# Mutating a minibinder against a SnoaL-like protein

The starting design is a 64-residue minibinder that lies across a β-sheet of its target, a SnoaL-like domain-containing protein from Agromyces. Its structures and the effect of every mutation are computed predictions, with nothing measured in the laboratory.

Target sequence: MSGFLQLADLVVDSAEVAWLVSKRAAAIRSRDAEYLASRYAAGVVTFGVAPPLSPHAGEAHTVGWLRDWFDRFAGRIDHRVRDLTVSVCGDLAFCHSMDVLTARPVHGRRREVRFETTLGLRREDGVWLVASERLRVTE

Starting binder: MEYKVKVYTREQFAEEFERFIDQISEDDGPKFVLDKDGNKTTPRTAEEAKKVLRELLEEFKKSQ

Modelled complex:
Amino acid sequence: MSGFLQLADLVVDSAEVAWLVSKRAAAIRSRDAEYLASRYAAGVVTFGVAPPLSPHAGEAHTVGWLRDWFDRFAGRIDHRVRDLTVSVCGDLAFCHSMDVLTARPVHGRRREVRFETTLGLRREDGVWLVASERLRVTE
Amino acid sequence: MEYKVKVYTREQFAEEFERFIDQISEDDGPKFVLDKDGNKTTPRTAEEAKKVLRELLEEFKKSQ
């Protein structure tokens, strides 16, 4: 296998992972719980975070949980991914970004939350899935 | 979307992934592991979460 073909695979695989991250952000903005839930691998490891991102114990990251989470906010949800770095090797990847979520809790004023996101990803049957998701509020 | 690619050798990638796993602590709050259907989970300790991710990394090391 020539080094050119291996480099081309890396470029394509890295773009696919970045695309997944972009689609996840878009799904948050459109309140698409079904898409988000569909992109978690079986056995995904997630970390709890401070409100408003704090998941309830139990059914975290299911369609039901995500719908309940979206229902905590009124109006537009904005989610921006900044400073994304991507690393891919074979069917495993990880990435890191500084994310900004802007939303209005139903019983409060519009707020901005900044958080550090680290994703571990695995490719299963040609599809990239989140296998680990660490969110850490920074502001 | 703008992004940067960090290029690692296979060995370097495994080392970086292991470093990520090693940073997991009880200070990260509750950890959850979803079942095969994406349903019902119970909180896991940091050590249980690390075990899941270490198994994934070990499968990676044995492939190729």

The binder pairs with the target's backbone in two places. In its first strand, K4 and K6 hydrogen-bond to the target's L84, V86 and S87, while in its second, F32 and L34 pair with the target's G43, V44 and T46.

Between these pairings, the binder's two helices cover a largely nonpolar surface. The first lays F13, F17 and F20 across target residues that include L92, F94 and T118. The second brings V52, L53, L56 and F60 against the stretch spanning the target's V45, L92 and C89. Binder D28 and E59 form salt bridges with target R134 and R122, respectively.

All mutations are in the binder. Each mutant is made from and compared with the parent sequence, meaning the best design up to that point.

## F13Y and L56I

Predicted affinity falls sharply with F13Y and L56I, and the parent sequence stays. In the parent, F13 nestles among the target's S87, V88, C89, L92, A93 and F94, and L56 meets target L92 and R122. The mutant cannot be placed on the target with confidence, so its contacts are unknown. Tyrosine may force a hydroxyl into a snug site, or β-branched isoleucine may fit the helix poorly; the pair cannot tell us which matters.

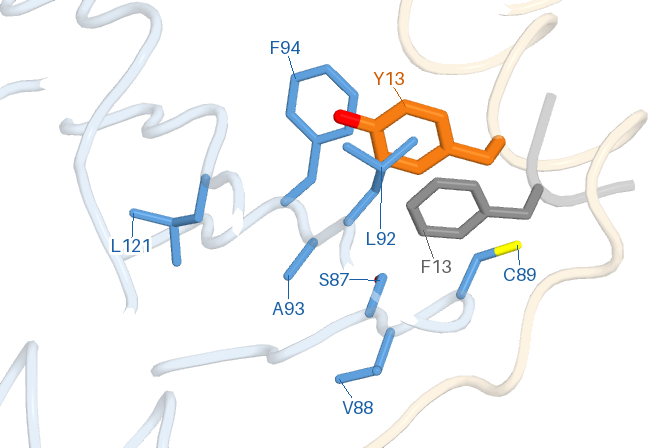
F13Y near target S87, V88, C89, L92, A93, F94 and L121, with the old side chain gray, the new one orange and the target's residues blue. Dashes in these pictures mark polar contacts in a single prediction; some don't hold up in repeat predictions, and the text doesn't count them.

## K4R and F32Y

K4R with F32Y leaves predicted affinity about level, and neither is kept. R4 preserves the backbone hydrogen bonds to target L84 and V86, which need no particular side chain, and also touches T85. Y32 has no consistent contact, whereas F32 bonded to target T46 and touched A57. The contacts do not explain why that loss costs so little.

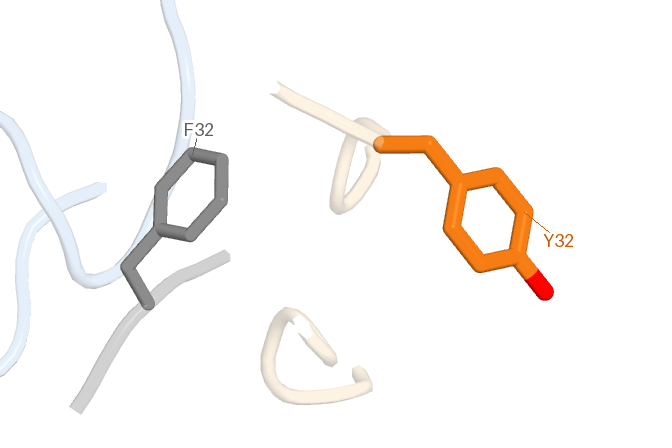
F32Y, with the old binder superimposed on the new pose and no target residue near enough to draw.

## I24L

I24L makes no real difference to predicted affinity and is set aside. Leucine keeps isoleucine's contact with the target's F47 and also reaches R134. Nearby, binder P30 replaces K31 against F47, while F32 loses its bond to target T46 and L34 its side-chain contact with V44. These gains and losses may offset each other.

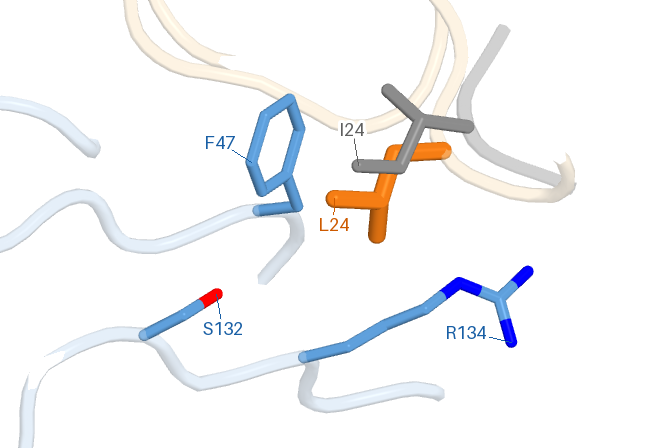
I24L beside target F47, S132 and R134.

## P43E

With P43E, predicted affinity holds steady, and the parent sequence stands. Neither proline nor glutamate engages the target consistently from this position in the binder's third strand, so the new charge presumably has little to act on.

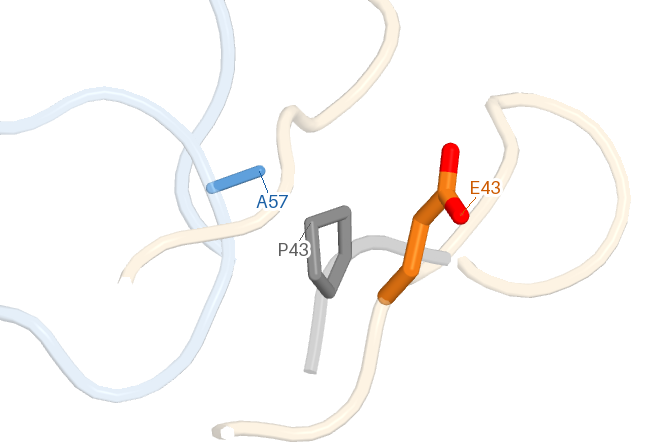
Binder mutation P43E, shown with target A57.

## F60W

Predicted affinity rises with F60W, and this mutant becomes the parent sequence. Phenylalanine, near the end of the binder's second helix, rests against the target's C89 and L92. Tryptophan keeps both contacts and adds a hydrogen bond to the C89 backbone. Its indole offers a broad nonpolar face along with an NH donor that phenylalanine lacks, a likely reason for the gain. As a lone mutation, F60W can take the credit.

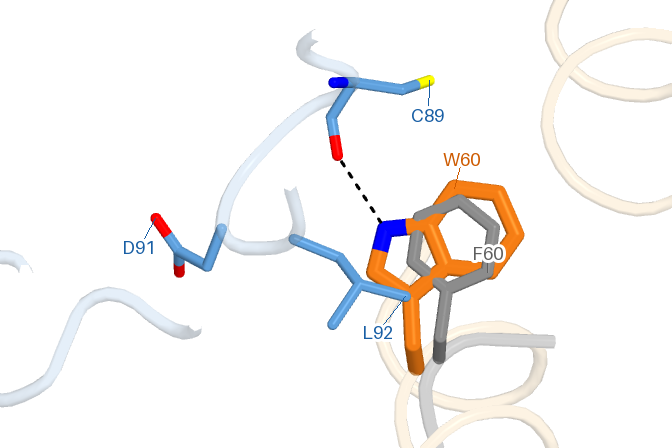
F60W next to target C89, D91 and L92.

## K31I and L34K

K31I and L34K together raise predicted affinity, and both join W60 in the parent sequence. I31 touches the target's F47 as lysine did, but with a wholly nonpolar side chain that may suit the ring better. K34 retains the backbone bonds to target G43 and V44 and still leans on V44, while giving up leucine's contacts with A60 and H61.

Elsewhere, binder Q23 gains a hydrogen bond to target R134, binder T41 reaches target A60, and binder A49 meets target V45, although binder D28 leaves F47. The benefit could come from either mutation or from this wider resettling.

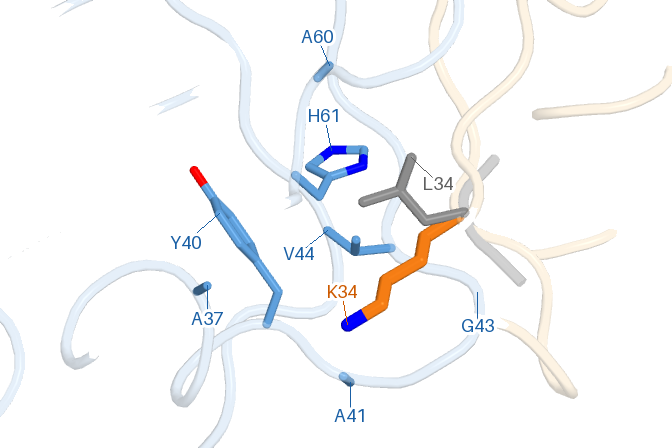
L34K among target A37, Y40, A41, G43, V44, A60 and H61.

## V5Y

V5Y has little effect on predicted affinity and is not retained. Valine touches the target's L10, and the larger tyrosine extends along that helix to V11 and S14. Binder Y3 gains contact and a backbone hydrogen bond with target A15 but leaves V86, and binder K6 loses its bond to target S87. The binder appears to trade its hold on the strand for a hold on the helix.

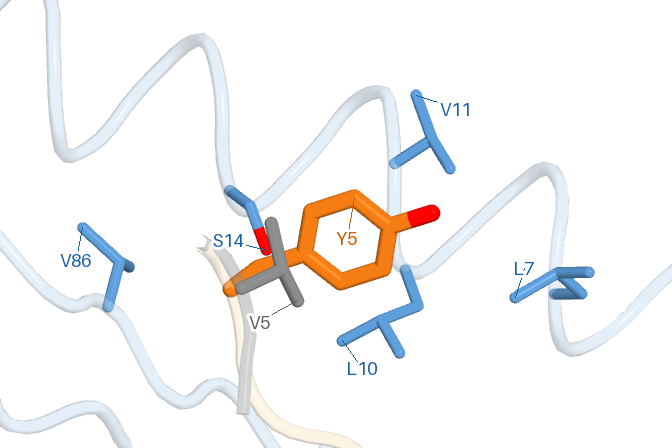
V5Y with target L7, L10, V11, S14 and V86.

## K6V and K36E

Combining K6V and K36E leaves predicted affinity where it was, so the parent sequence carries on. Valine, which favors β-strands, keeps the bonds to target V86 and S87 and adds contact with T85. Binder position 36 only grazes target A42 with either charge. Binder K34 gains a bond to the backbone of target Y40, while binder E16 leaves target F94. Neither replaced lysine seems essential.

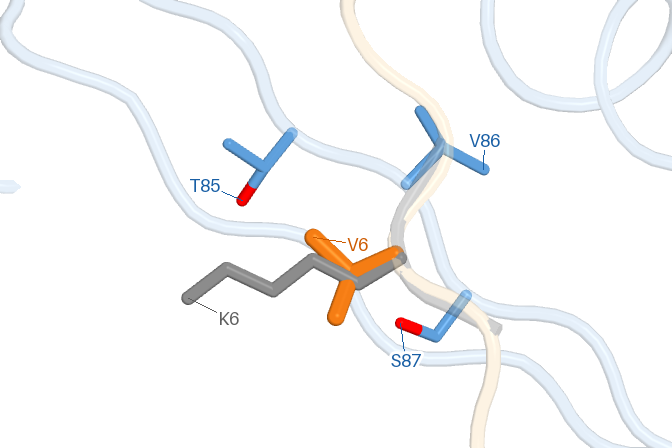
K6V alongside target T85, V86 and S87.

## Q23L and K34F

The Q23L and K34F mutant matches the parent sequence in predicted affinity and goes no further. L23 still touches the target's R134 but cannot hydrogen-bond to it, and it loses F47. F34 preserves the strand pairing and spreads beyond target V44 to T46 and the loop from G58 to H61. Binder Y3, F32 and V33 each give up some contact. Either the changes cancel or none matters much.

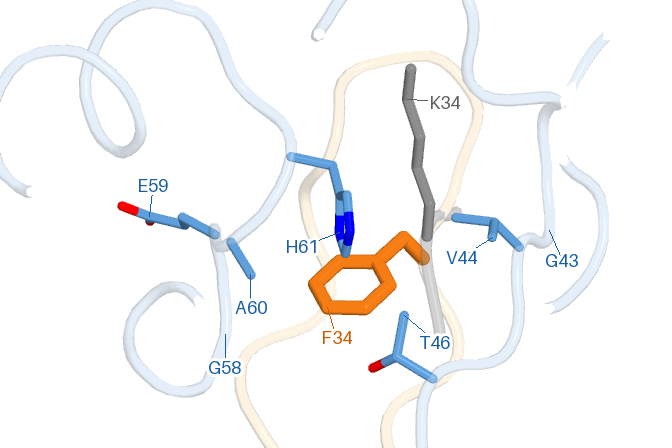
K34F amid target G43, V44, T46, G58, E59, A60 and H61.

## Y3I and F32M

Predicted affinity scarcely moves with Y3I and F32M, and both are dropped. Y3 spans the target's S14, A18, L84 and V86, whereas isoleucine reaches only A18. M32 keeps the backbone bond to target T46 and the contact with A60, exchanging P55 for G58. Binder K34 again bonds to the backbone of target Y40. Aromatic rings look dispensable at both mutated positions.

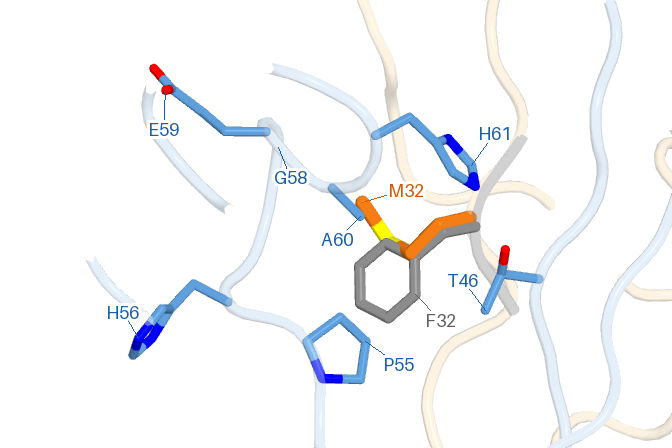
F32M near target T46, P55, H56, G58, E59, A60 and H61.

## V33W

V33W lowers predicted affinity, so the parent sequence keeps its valine. V33 sits against the target's G43 and V45, in the middle of the second strand pairing. Tryptophan only brushes those residues and V44, A60 and H61. Binder V52 also loses target V45, and binder T41 loses target A60. The indole is probably too bulky to settle here and disturbs its neighbors.

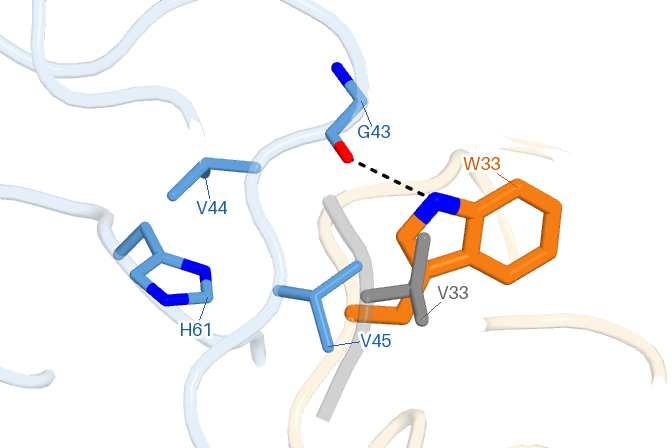
V33W by target G43, V44, V45 and H61.

## I31Q and W60Y

A steep fall in predicted affinity follows I31Q and W60Y, and the mutant is discarded. Polar Q31 loses the target's F47 and only skims T46. Y60 still touches target C89 and L92, but its hydroxyl does not reproduce tryptophan's hydrogen bond. Binder V33 and V52 lose target V45 and G43, respectively, while binder F17 and D28 gain target F94 and F47. The lost bond fits the earlier F60W result, yet the share due to each mutation is unknown.

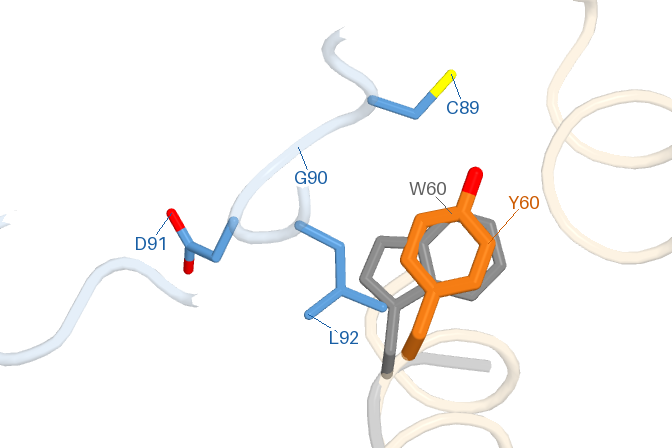
W60Y beside target C89, G90, D91 and L92.

## Y3A and V33F

Y3A with V33F brings predicted affinity down, and the parent sequence is unchanged. Of tyrosine's partners on the target, alanine keeps only L84. F33 touches target G43 and V45 just as valine does, so its contacts reveal no penalty. Since Y3I was tolerated and V33W was not, crowding at position 33 is a reasonable suspect, but the very small side chain at position 3 could also be responsible.

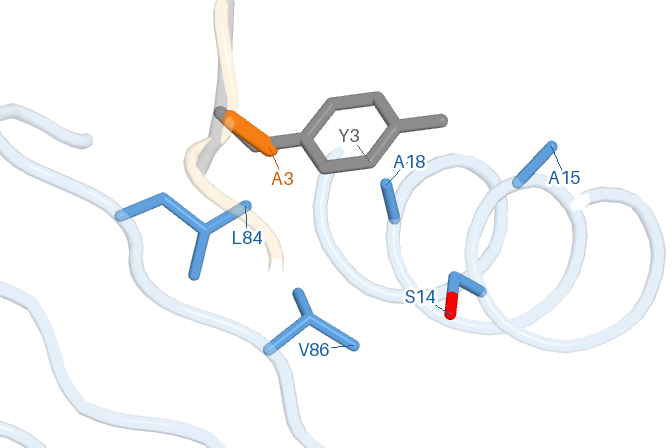
Y3A with target S14, A15, A18, L84 and V86.

## N39Q

Predicted affinity is essentially unchanged by N39Q, which is not adopted. Asparagine in this binder loop has no lasting target partner, and the slightly longer glutamine makes only glancing contact with the target's T62, apparently too little to matter.

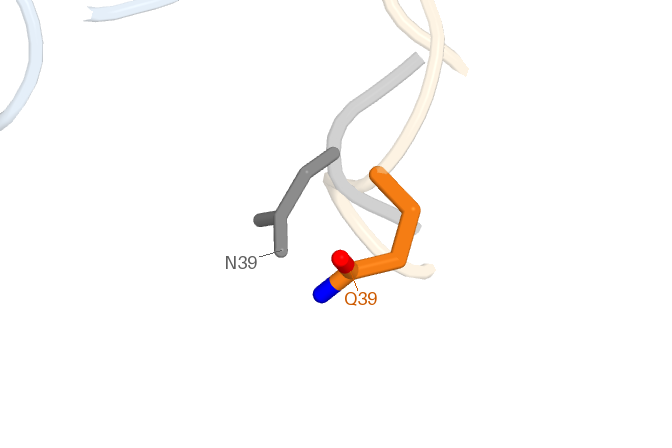
N39Q, with no target residue close enough to be shown.

## E16N and S25T

E16N and S25T produce no clear shift in predicted affinity, and the parent sequence remains. Shorter N16 loses glutamate's contact with target F94, and T25 loses serine's faint touch on target F47. Binder F32 and T41 also leave target A60, and binder V52 leaves target G43. That all this is tolerated suggests these contacts are peripheral.

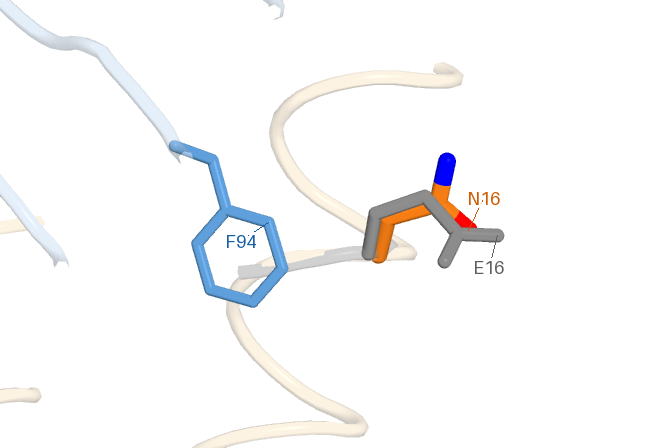
E16N near target F94.

## F32Y

On its own, F32Y leaves predicted affinity flat and is not carried forward. In this parent sequence, tyrosine reproduces phenylalanine's backbone bond to target T46 and its contacts with P55 and A60. The hydroxyl finds no new partner. The same mutation lost its contacts in the earlier pairing with K4R, a reminder that modelled contacts can vary with the surrounding sequence.

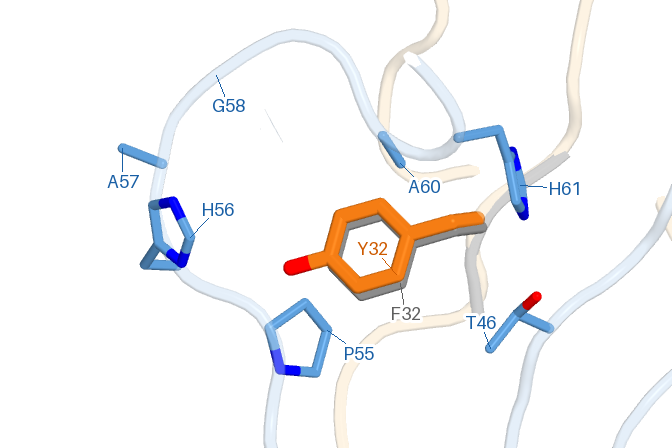
F32Y among target T46, P55, H56, A57, G58, A60 and H61.

## K6R

K6R neither raises nor lowers predicted affinity appreciably, so lysine stays. Arginine keeps the bonds to target V86 and S87 and touches T85, while binder Y3 slips off V86. Lysine, valine and arginine all appear acceptable, as expected for a position that works mainly through its backbone.

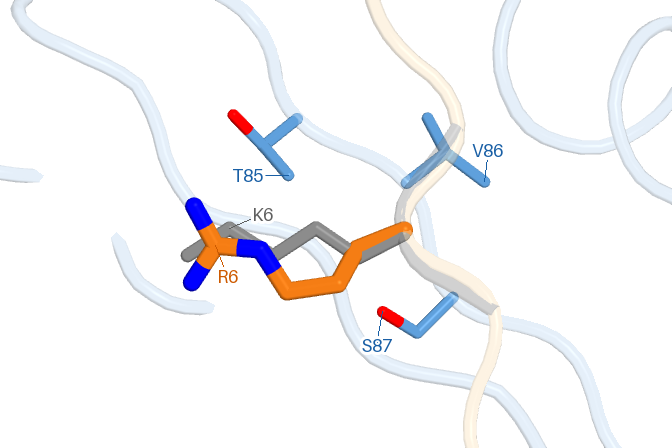
K6R alongside target T85, V86 and S87.

## Y3W and L53P

With Y3W and L53P, predicted affinity is about the same, and the parent sequence is retained. W3 keeps tyrosine's target contacts and adds A15. P53 only grazes target V45 and S132, where leucine made firm contact.

Binder F20 loses target F47 and S132, and binder Q23 loses its bond to target R134. In exchange, binder F17 reaches target F94, binder A49 reaches F47, and binder P30 pairs with the backbone of G48. Proline usually disrupts a helix, so compensation may be hiding a cost.

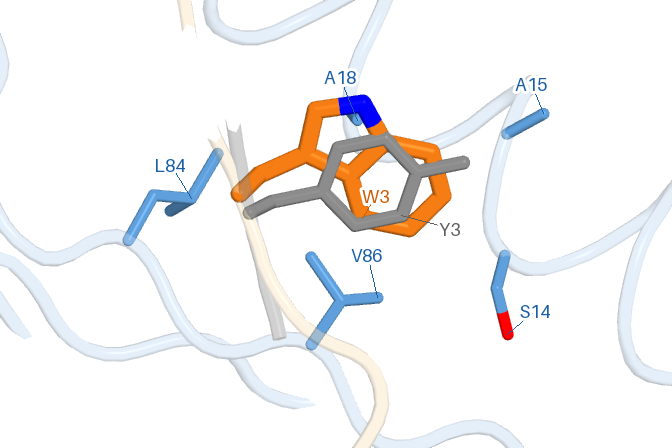
Y3W beside target S14, A15, A18, L84 and V86.

## The best design

The best design carries K31I, L34K and F60W. Its predicted affinity is far above that of the starting design, and its interface is modelled with confidence.

Final binder: MEYKVKVYTREQFAEEFERFIDQISEDDGPIFVKDKDGNKTTPRTAEEAKKVLRELLEEWKKSQ

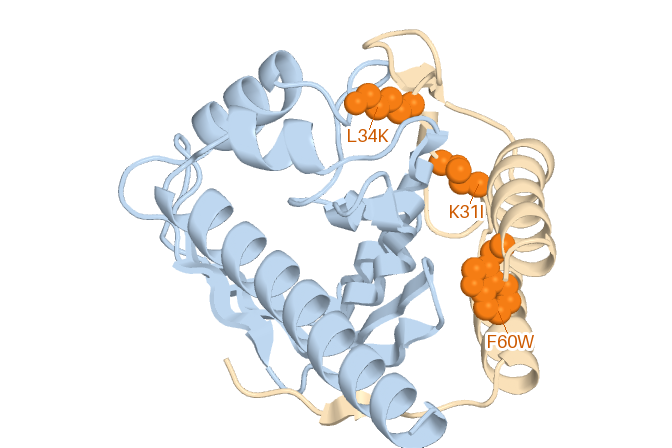
The whole final complex, with the target pale blue, the binder pale orange and the side chains that differ from the start as orange spheres.

## What this target wants from a binder

The predictions favor a binder that pairs with both target strands and covers the surface between them with nonpolar side chains. Binder positions 4 and 6 pair with target L84 to S87, and positions 32 and 34 with target G43 to T46. These bonds use the binder's backbone, and the side chains there can vary. Position 33 appears more selective: compact valine suits target G43 and V45, and large aromatics are best avoided.

The clearest preference is for tryptophan at binder position 60, covering target C89 and L92 and hydrogen-bonding to the C89 backbone. Nonpolar isoleucine at binder position 31, against target F47, is also favored, though that evidence comes only from paired mutations. Binder F13, F17, F20 and L56 supply much of the remaining nonpolar cover, while Q23 and D28 give target R134 polar partners.

The predictions argue most strongly against combining F13Y with L56I, or I31Q with W60Y. They show little to gain from larger rings at binder positions 3, 5 and 34, or from the changes tried at peripheral positions 36, 39 and 43.